The site on the mitochondrial rRNA methyltransferase 2 from Neoptera posed a problem of mixed chemistry. Its helices and neighbouring loops placed hydrophobic side chains right beside acidic and basic ones, so a binder had to cover greasy surface while accommodating charges of both signs.

The target sequence: MQLRSLPVLILSAINFSTSEVMCKINPKNAKGGSSNNWLRRHLNDPYVELAKNKNYRCRSAFKLLEIDSKLKLFQPGQCVVDCGAAPGSWSQVAVSKTNANGKNENLPKGKVISIDKLQIHPIEGAIILGNLDFTAPEAMVKLTEALDNKQTDIVLSDMAPNSSGIKSMDHDRIMALAFDALRFALQVTKIGGSLVIKIWDGSDTQELFKNMQKHYKIVRRFKPKASHQDSSELFLVAKEFKGP

The starting binder, a nanobody of 126 residues: EVQLVESGGGLVQPGGSLRLSCAASGRYFSQFNMAWYRQAPGKGRELVAGITYRGSINYADSVKGRFTISRDNAKNTLYLQMNSLRPEDTAVYYCAAGPGLGGFFGGGGELGLDYWGQGTLVTVSS

Predicted structure:
């Protein structure tokens, strides 16, 4: 029986989510009387199985695919920065959608830069900046070199902190990550570009939403079907960057 | 919505001192870059001093050594200590905040400083 369908790297990346997403399943934690419940949840999550069949590293890829399908985020030839990319599932989507690996010779070749303080295993068509905190000063130097001194079309952030179990602290932590992504996007995004940020919805969502509206012509709230229904997970999707 | 309220302006003689304060509302003050701008009569608004969300500080050349910017994240307050005041410092002083860097930190002028106070008048005169 193949209860070990997830690689160790994916299990490590799961520790950054507060939901019962399949990327959080650790086979060692499936012991005792609760192991049948773990197996049922794993077997009943169609996005985990679909991710495996499509060779995505994590089911979160389908959240980004839903965003792109509804809001038309990606075009071939675009330059994308994936902030907090590990294990790399959003980067896999971005490479495919922008043709960053050049497999479609009839379309412009994009560029994907993947950055995380964690290790990111290689992705064909992506520039990997693993073991690097994108908020650190040295990260901007390396990002600028990888961008070849050009601007980006899209900034992506699926970052979340480890849950503390205290709602107000967890909300503050994810909002700090959201502001990190926004500050970065303001520095690197070309006019007309886009930003996708994960948050946990709450009373303060409107403040961030309004701030993003000052810099982007279109800002939308989006709740993917791939998100658990009872989670507060929400994506803010901004399009048509106006300038810092 | 973030609101910024300046205080501490007034009339002072040349060589005197004033301390400006900017009280900010909102939960995420610590995530904003902040700055003081000023606008003299008949002139454009100019950057005086900026402080990033991480505490890096820059000053306009005209105020270096005389003005000190600081922030207190626990009180949601930005400060400008103005010493050795000159008549050319006479202006309306504005507090600004936002995720952008403004003119000191690689932005053009006021870029990314989305929230502005109403201003406080400083007059330096005999």

All structures and binding effects described here came from computation, and only experiments could confirm them. Numbering is sequential along each chain and follows no antibody scheme.

In the starting model, the nanobody's CDR1 loop lay across the target's Phe179 and reached the acidic Asp172 and Asp204. CDR2 met the target's Arg183 and Thr135, while CDR3 covered the surface from Leu182 to Pro244. Each trial made one mutation in the best design so far and was judged against it.

The first trial put asparagine in place of Phe32, a CDR1 residue resting against the target's Phe179. Predicted binding was far weaker, and the variant could not be placed on the target with confidence. A small polar amide was probably a poor substitute for an aromatic ring there.

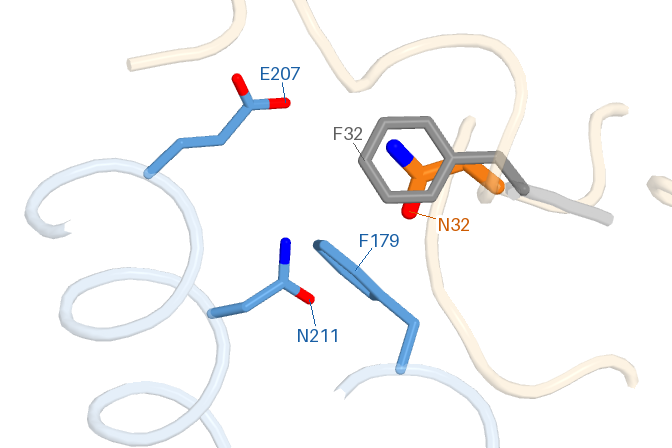
Asparagine (orange) in place of the binder's Phe32 (gray), with target residues Phe179, Glu207 and Asn211 in blue. Dashes in these pictures mark polar contacts in a single prediction; the description keeps to bonds found in a majority of the models.

Valine in place of Phe32 altered the same contact with the target's Phe179. Again predicted binding fell sharply, with no reliable binding geometry. Hydrophobicity alone seemed insufficient, and the ring's size or flatness may have mattered, either for reaching the target or for supporting the loop.

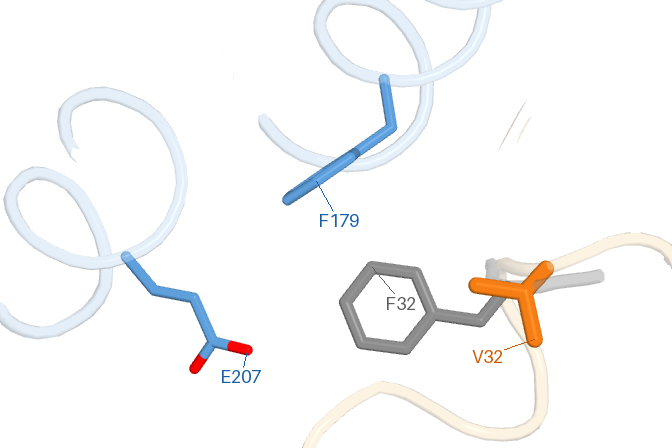
Valine in place of the binder's Phe32, with target residues Phe179 and Glu207.

In CDR3, glutamine in place of Leu101 changed a residue that only grazed the target's Gln187. The result was much weaker predicted binding, and the starting design stayed the best so far. No dependable model of the complex emerged. So marginal a contact did not explain the loss, although the leucine might have helped to organize its own loop.

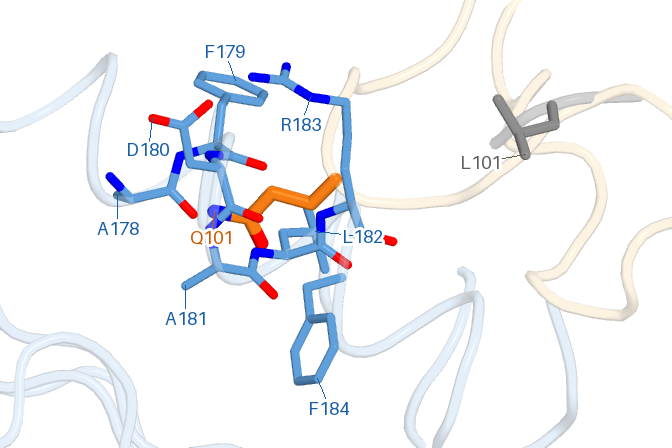
Glutamine in place of the binder's Leu101, overlaid on the earlier design's pose, with target residues Ala178 through Phe184.

Next came lysine in place of Leu111, a CDR3 residue lying against the target's Pro244. Predicted binding was stronger, and the mutation was carried forward. The lysine still touched Pro244, and the binder's Tyr28 gained contact with the target's Glu207. Perhaps lysine suited this edge of the site because its methylene groups could meet the proline while its charged tip stayed in water, but the contacts did not settle the reason.

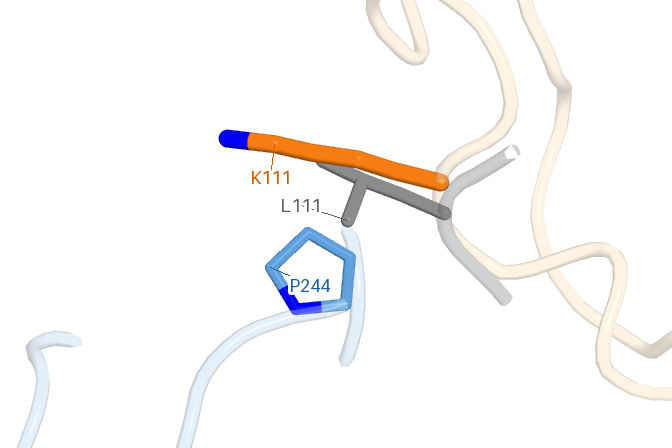
Lysine in place of the binder's Leu111, with target residue Pro244.

Leucine in place of Pro99 changed a CDR3 position touching the target's Leu182, Leu186 and Asn211. This strengthened predicted binding and gave a new best design so far. The leucine kept Leu182 and Asn211, left Leu186, and reached Phe179 and Arg183. Elsewhere, the binder's Phe32 gained contact with the target's Asn211, its Leu101 and Lys111 lost their target contacts, and its Arg27 lost a backbone hydrogen bond to the target's Glu207. Better coverage of the hydrophobic helix face plausibly outweighed those losses.

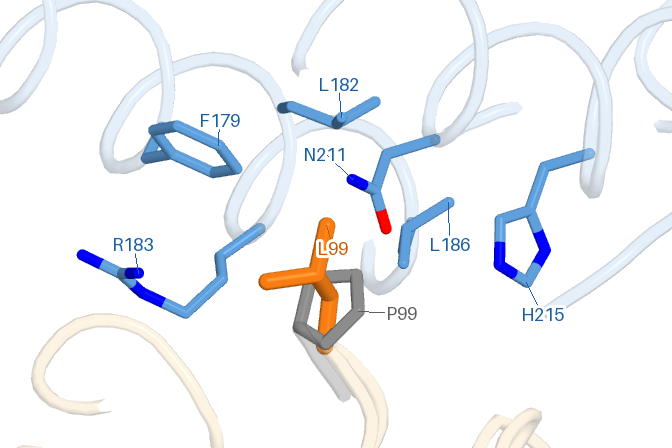
Leucine in place of the binder's Pro99, with target residues Phe179, Leu182, Arg183, Leu186, Asn211 and His215.

In CDR2, asparagine went in place of Tyr53, which leaned on the target's Arg183. Predicted binding was essentially unchanged, so the tyrosine stayed. The asparagine remained against Arg183 and added a hydrogen bond to it, which may have made up for the missing ring.

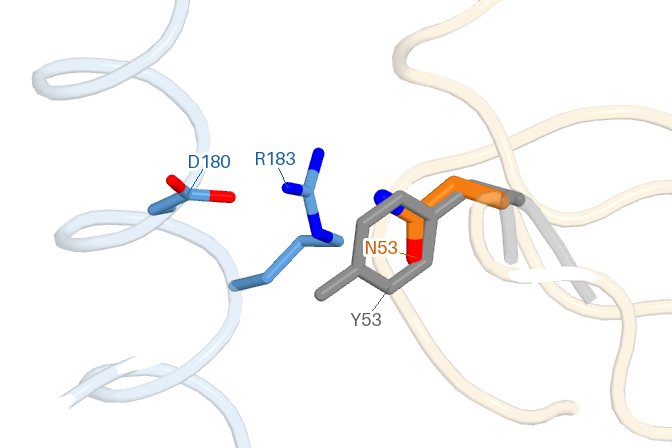
Asparagine in place of the binder's Tyr53, with target residues Asp180 and Arg183.

Glutamine in place of Asp114 altered a CDR3 residue that touched the target's Lys214 and hydrogen-bonded to His215. Predicted binding weakened, and the mutation was dropped. Glutamine contacted both residues but made no hydrogen bond, although the binder's Lys111 returned to the target's Pro244. The lost bond, and perhaps the removal of a negative charge beside Lys214, probably accounted for the decline.

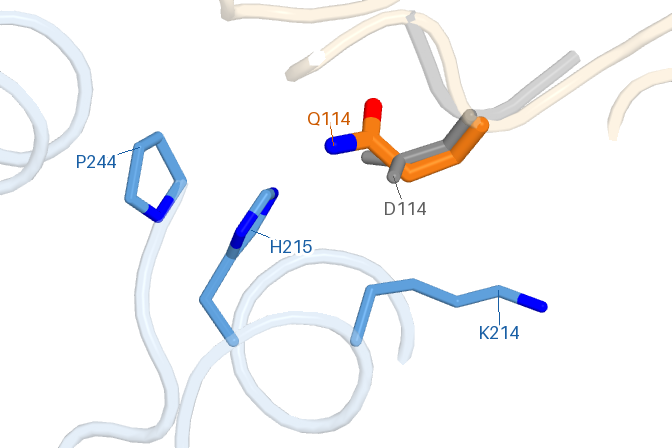
Glutamine in place of the binder's Asp114, with target residues Lys214, His215 and Pro244.

Aspartate was then tried in place of Arg27, the CDR1 residue that formed salt bridges with the target's Asp172 and Asp204. This variant was predicted to bind more weakly and was set aside. Both bridges disappeared, and the new carboxylate sat near the target's Asp204 and Glu207. Attraction had likely become repulsion, which renewed contact between the binder's Lys111 and the target's Pro244 did not offset.

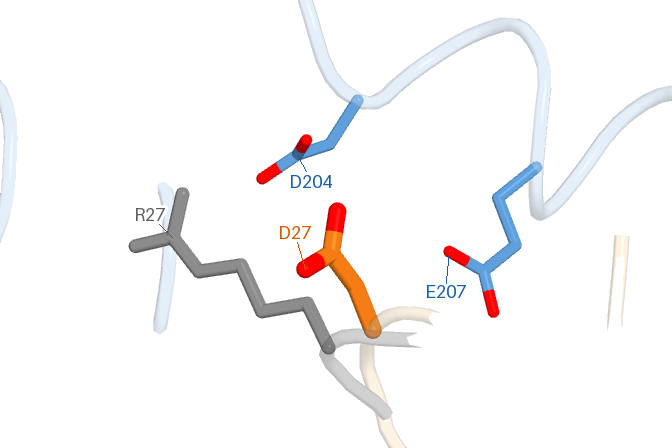
Aspartate in place of the binder's Arg27, with the old binder overlaid on the new pose and target residues Asp204 and Glu207 drawn.

Another CDR1 trial put arginine in place of Gln31, which lay against the target's Ala176 and Phe179 and hydrogen-bonded to Arg183 through both backbone and side chain. Predicted binding was far weaker. The arginine kept the packing and the backbone bond and gained a salt bridge to the target's Asp180, but it lost the side-chain bond and brought positive charge close to Arg183. Nearby, the binder's Phe32 shifted from the target's Asn211 to Phe179, and the binder's Tyr53 gained a hydrogen bond to Arg183. The lost bond and the repulsion apparently cost more than the new interactions returned.

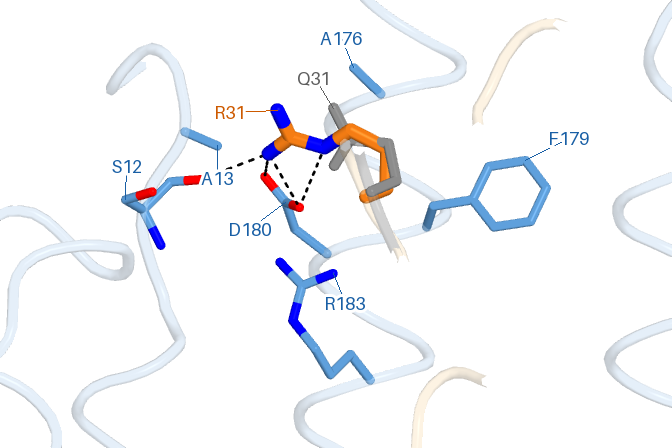
Arginine in place of the binder's Gln31, with the old binder overlaid on the new pose and target residues including Ala176, Phe179, Asp180 and Arg183.

Lysine in place of Gln31 faced the same target neighbours, Ala176, Phe179 and Arg183. It weakened predicted binding, though less than arginine had. It too bridged to the target's Asp180 and kept only the backbone bond to Arg183. The binder's Arg54 picked up the target's Pro137, while its Phe32 left Asn211. Once more, a salt bridge seemed unable to replace the glutamine's side-chain hydrogen bond.

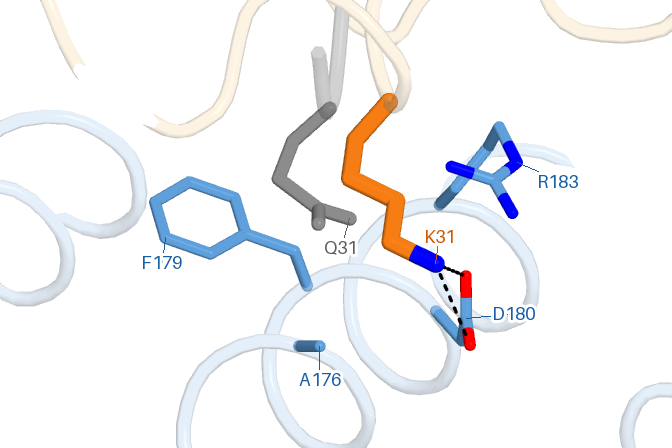
Lysine in place of the binder's Gln31, with target residues Ala176, Phe179, Asp180 and Arg183.

With glycine in place of Gln31, the position facing the target's Ala176, Phe179 and Arg183 carried no side chain. The loss in predicted binding was large, and no trustworthy pose was found. Glycine may also have loosened the loop, but all three substitutions were consistent with a need for a neutral side chain that could both pack and hydrogen-bond. Gln31 was retained.

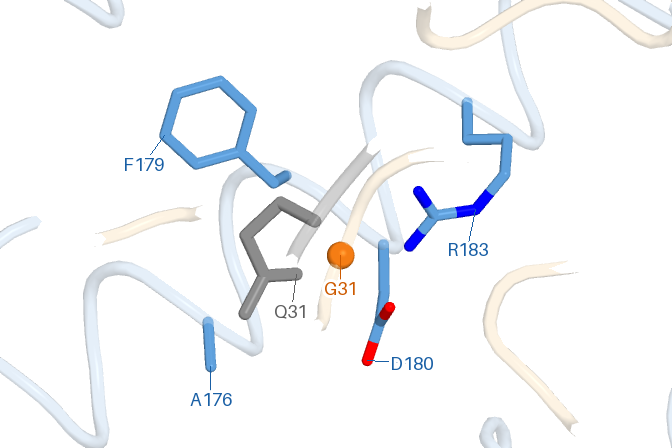
Glycine in place of the binder's Gln31, with target residues Ala176, Phe179, Asp180 and Arg183.

Back in CDR3, alanine went in place of Tyr115, which hydrogen-bonded to the target's Asn211 and rested on Lys214. Weaker predicted binding followed, so the tyrosine was kept. Alanine made no consistent contact with the target, presumably being too short to reach either partner, although the binder's Leu101 regained the target's Gln187.

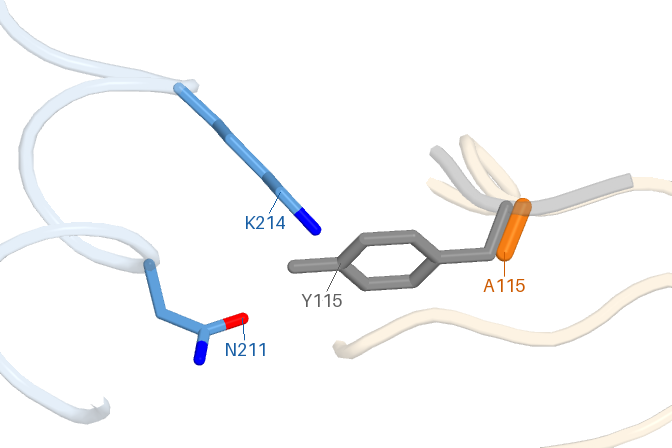
Alanine in place of the binder's Tyr115, with target residues Asn211 and Lys214.

Tryptophan in place of Gly112 changed a CDR3 position that only brushed the target's His215 and Pro244. Predicted binding became stronger, making this the best design so far. The tryptophan lay against the target's Leu186, His215, Phe241, Gly243 and Pro244, while the binder's Lys111 and Asp114 gained packing against Pro244 and His215, respectively. The broad indole probably filled a largely hydrophobic space between the helices and the target's C-terminal loop.

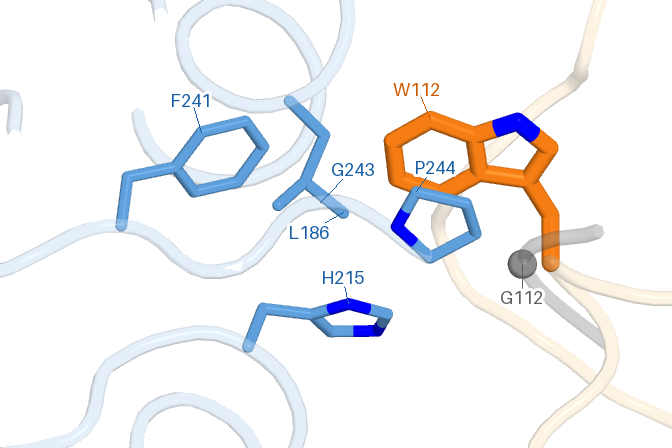
Tryptophan in place of the binder's Gly112, with target residues Leu186, His215, Phe241, Gly243 and Pro244.

On that background, arginine was put in place of Tyr53, the CDR2 residue lying against the target's Arg183. Predicted binding dropped steeply, and the mutation was discarded. The new side chain still touched Arg183, but now two positive charges sat together. Since neutral asparagine had been tolerated here, repulsion was a likelier cause than loss of the ring.

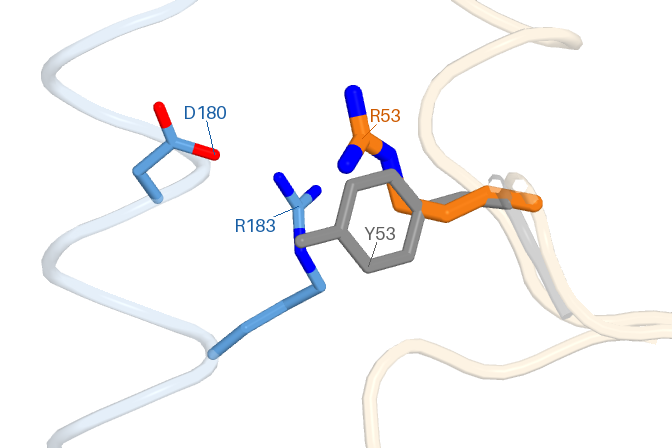
Arginine in place of the binder's Tyr53, with target residues Asp180 and Arg183.

Methionine in place of Trp112 exchanged the side chain that spanned the target's Leu186, His215, Phe241, Gly243 and Pro244. Binding was predicted to be far weaker, and tryptophan stayed. Methionine reached only Pro244, and the packing gained by the binder's Lys111 and Asp114 disappeared. A slender, flexible chain apparently could not cover the surface that the rigid indole had.

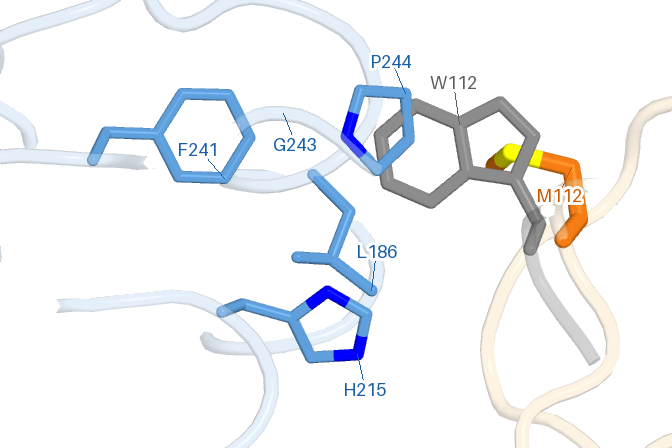
Methionine in place of the binder's Trp112, with target residues Leu186, His215, Phe241, Gly243 and Pro244.

In CDR1, arginine went in place of Tyr28, which contacted the target's Met175, Phe179, Asp204 and Glu207 and hydrogen-bonded to Asp204. Predicted binding hardly moved, and the mutation was not adopted. The arginine gave up Met175 and formed salt bridges with the target's Asp172 and Asp204, but the binder's Arg27 lost its own bridge to Asp172. The neighbouring arginines may simply have competed for the same acidic partners.

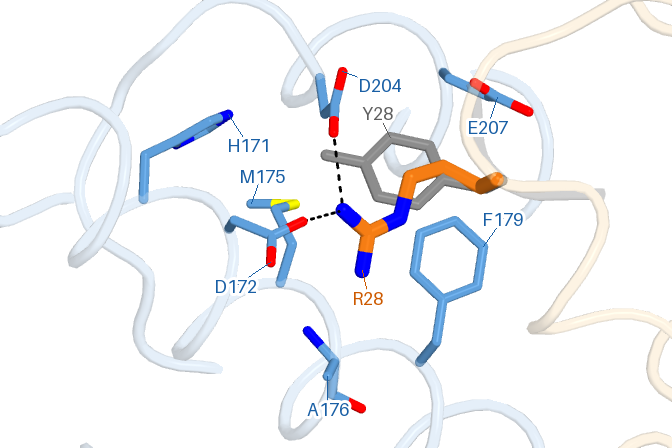
Arginine in place of the binder's Tyr28, with target residues including Asp172, Met175, Phe179, Asp204 and Glu207.

Asparagine in place of Tyr28 altered the same contacts with the target's Met175, Phe179, Asp204 and Glu207. This also left predicted binding about level, and the tyrosine remained. Asparagine touched Phe179 and Glu207 and hydrogen-bonded to the latter, while the binder's Asp114 lost its packing against the target's His215. The position seemed to accept different side chains that touched Phe179 and offered a polar group to a nearby carboxylate.

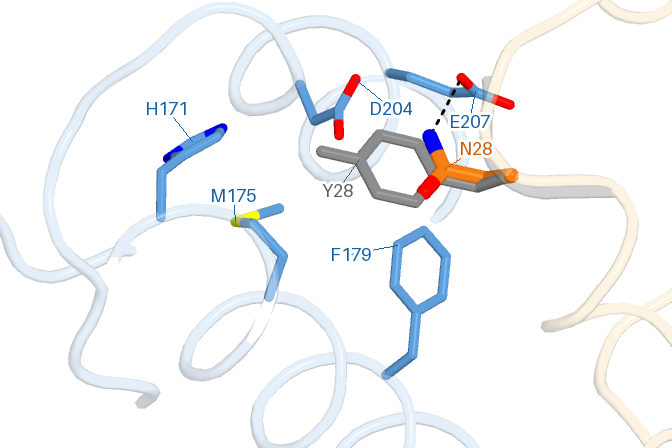
Asparagine in place of the binder's Tyr28, with target residues His171, Met175, Phe179, Asp204 and Glu207.

The best design overall carried leucine in place of Pro99, lysine in place of Leu111 and tryptophan in place of Gly112, all in CDR3. Its predicted binding was far stronger than that of the starting nanobody. Its interface was modelled with confidence and also included a salt bridge from the framework's Glu1 to the target's Lys214.

The final sequence: EVQLVESGGGLVQPGGSLRLSCAASGRYFSQFNMAWYRQAPGKGRELVAGITYRGSINYADSVKGRFTISRDNAKNTLYLQMNSLRPEDTAVYYCAAGLGLGGFFGGGGEKWLDYWGQGTLVTVSS

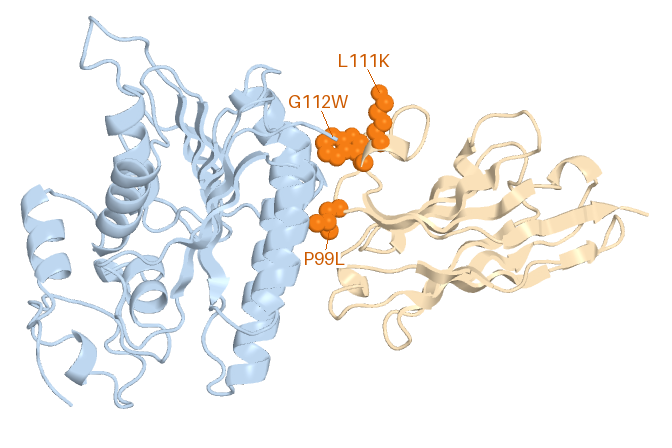
The whole final complex, with the target in pale blue, the binder in pale orange and the side chains that differ from the start as orange spheres.

Taken together, the predictions favored a binder that covered the target's hydrophobic surface with well-fitted side chains: leucine at position 99 against Phe179 and Leu182, and tryptophan at 112 among Leu186, His215 and the C-terminal loop, with lysine beside it at 111. Around these they favored specific polar pairings, with the binder's Arg27 facing the target's Asp172 and Asp204, its Gln31 bonded to Arg183, its Asp114 to His215 and its Tyr115 to Asn211. They also favored keeping the binder's Phe32 and Leu101, although neither made a steady target contact in the final model. Binder position 28 was tolerant of both replacements tried, and position 53 accepted tyrosine or asparagine. What the predictions disfavored was negative charge facing the target's Asp204 and Glu207, positive charge near its Arg183 even with Asp180 available as a partner, and smaller side chains in place of the binder's aromatic residues at 32, 112 and 115.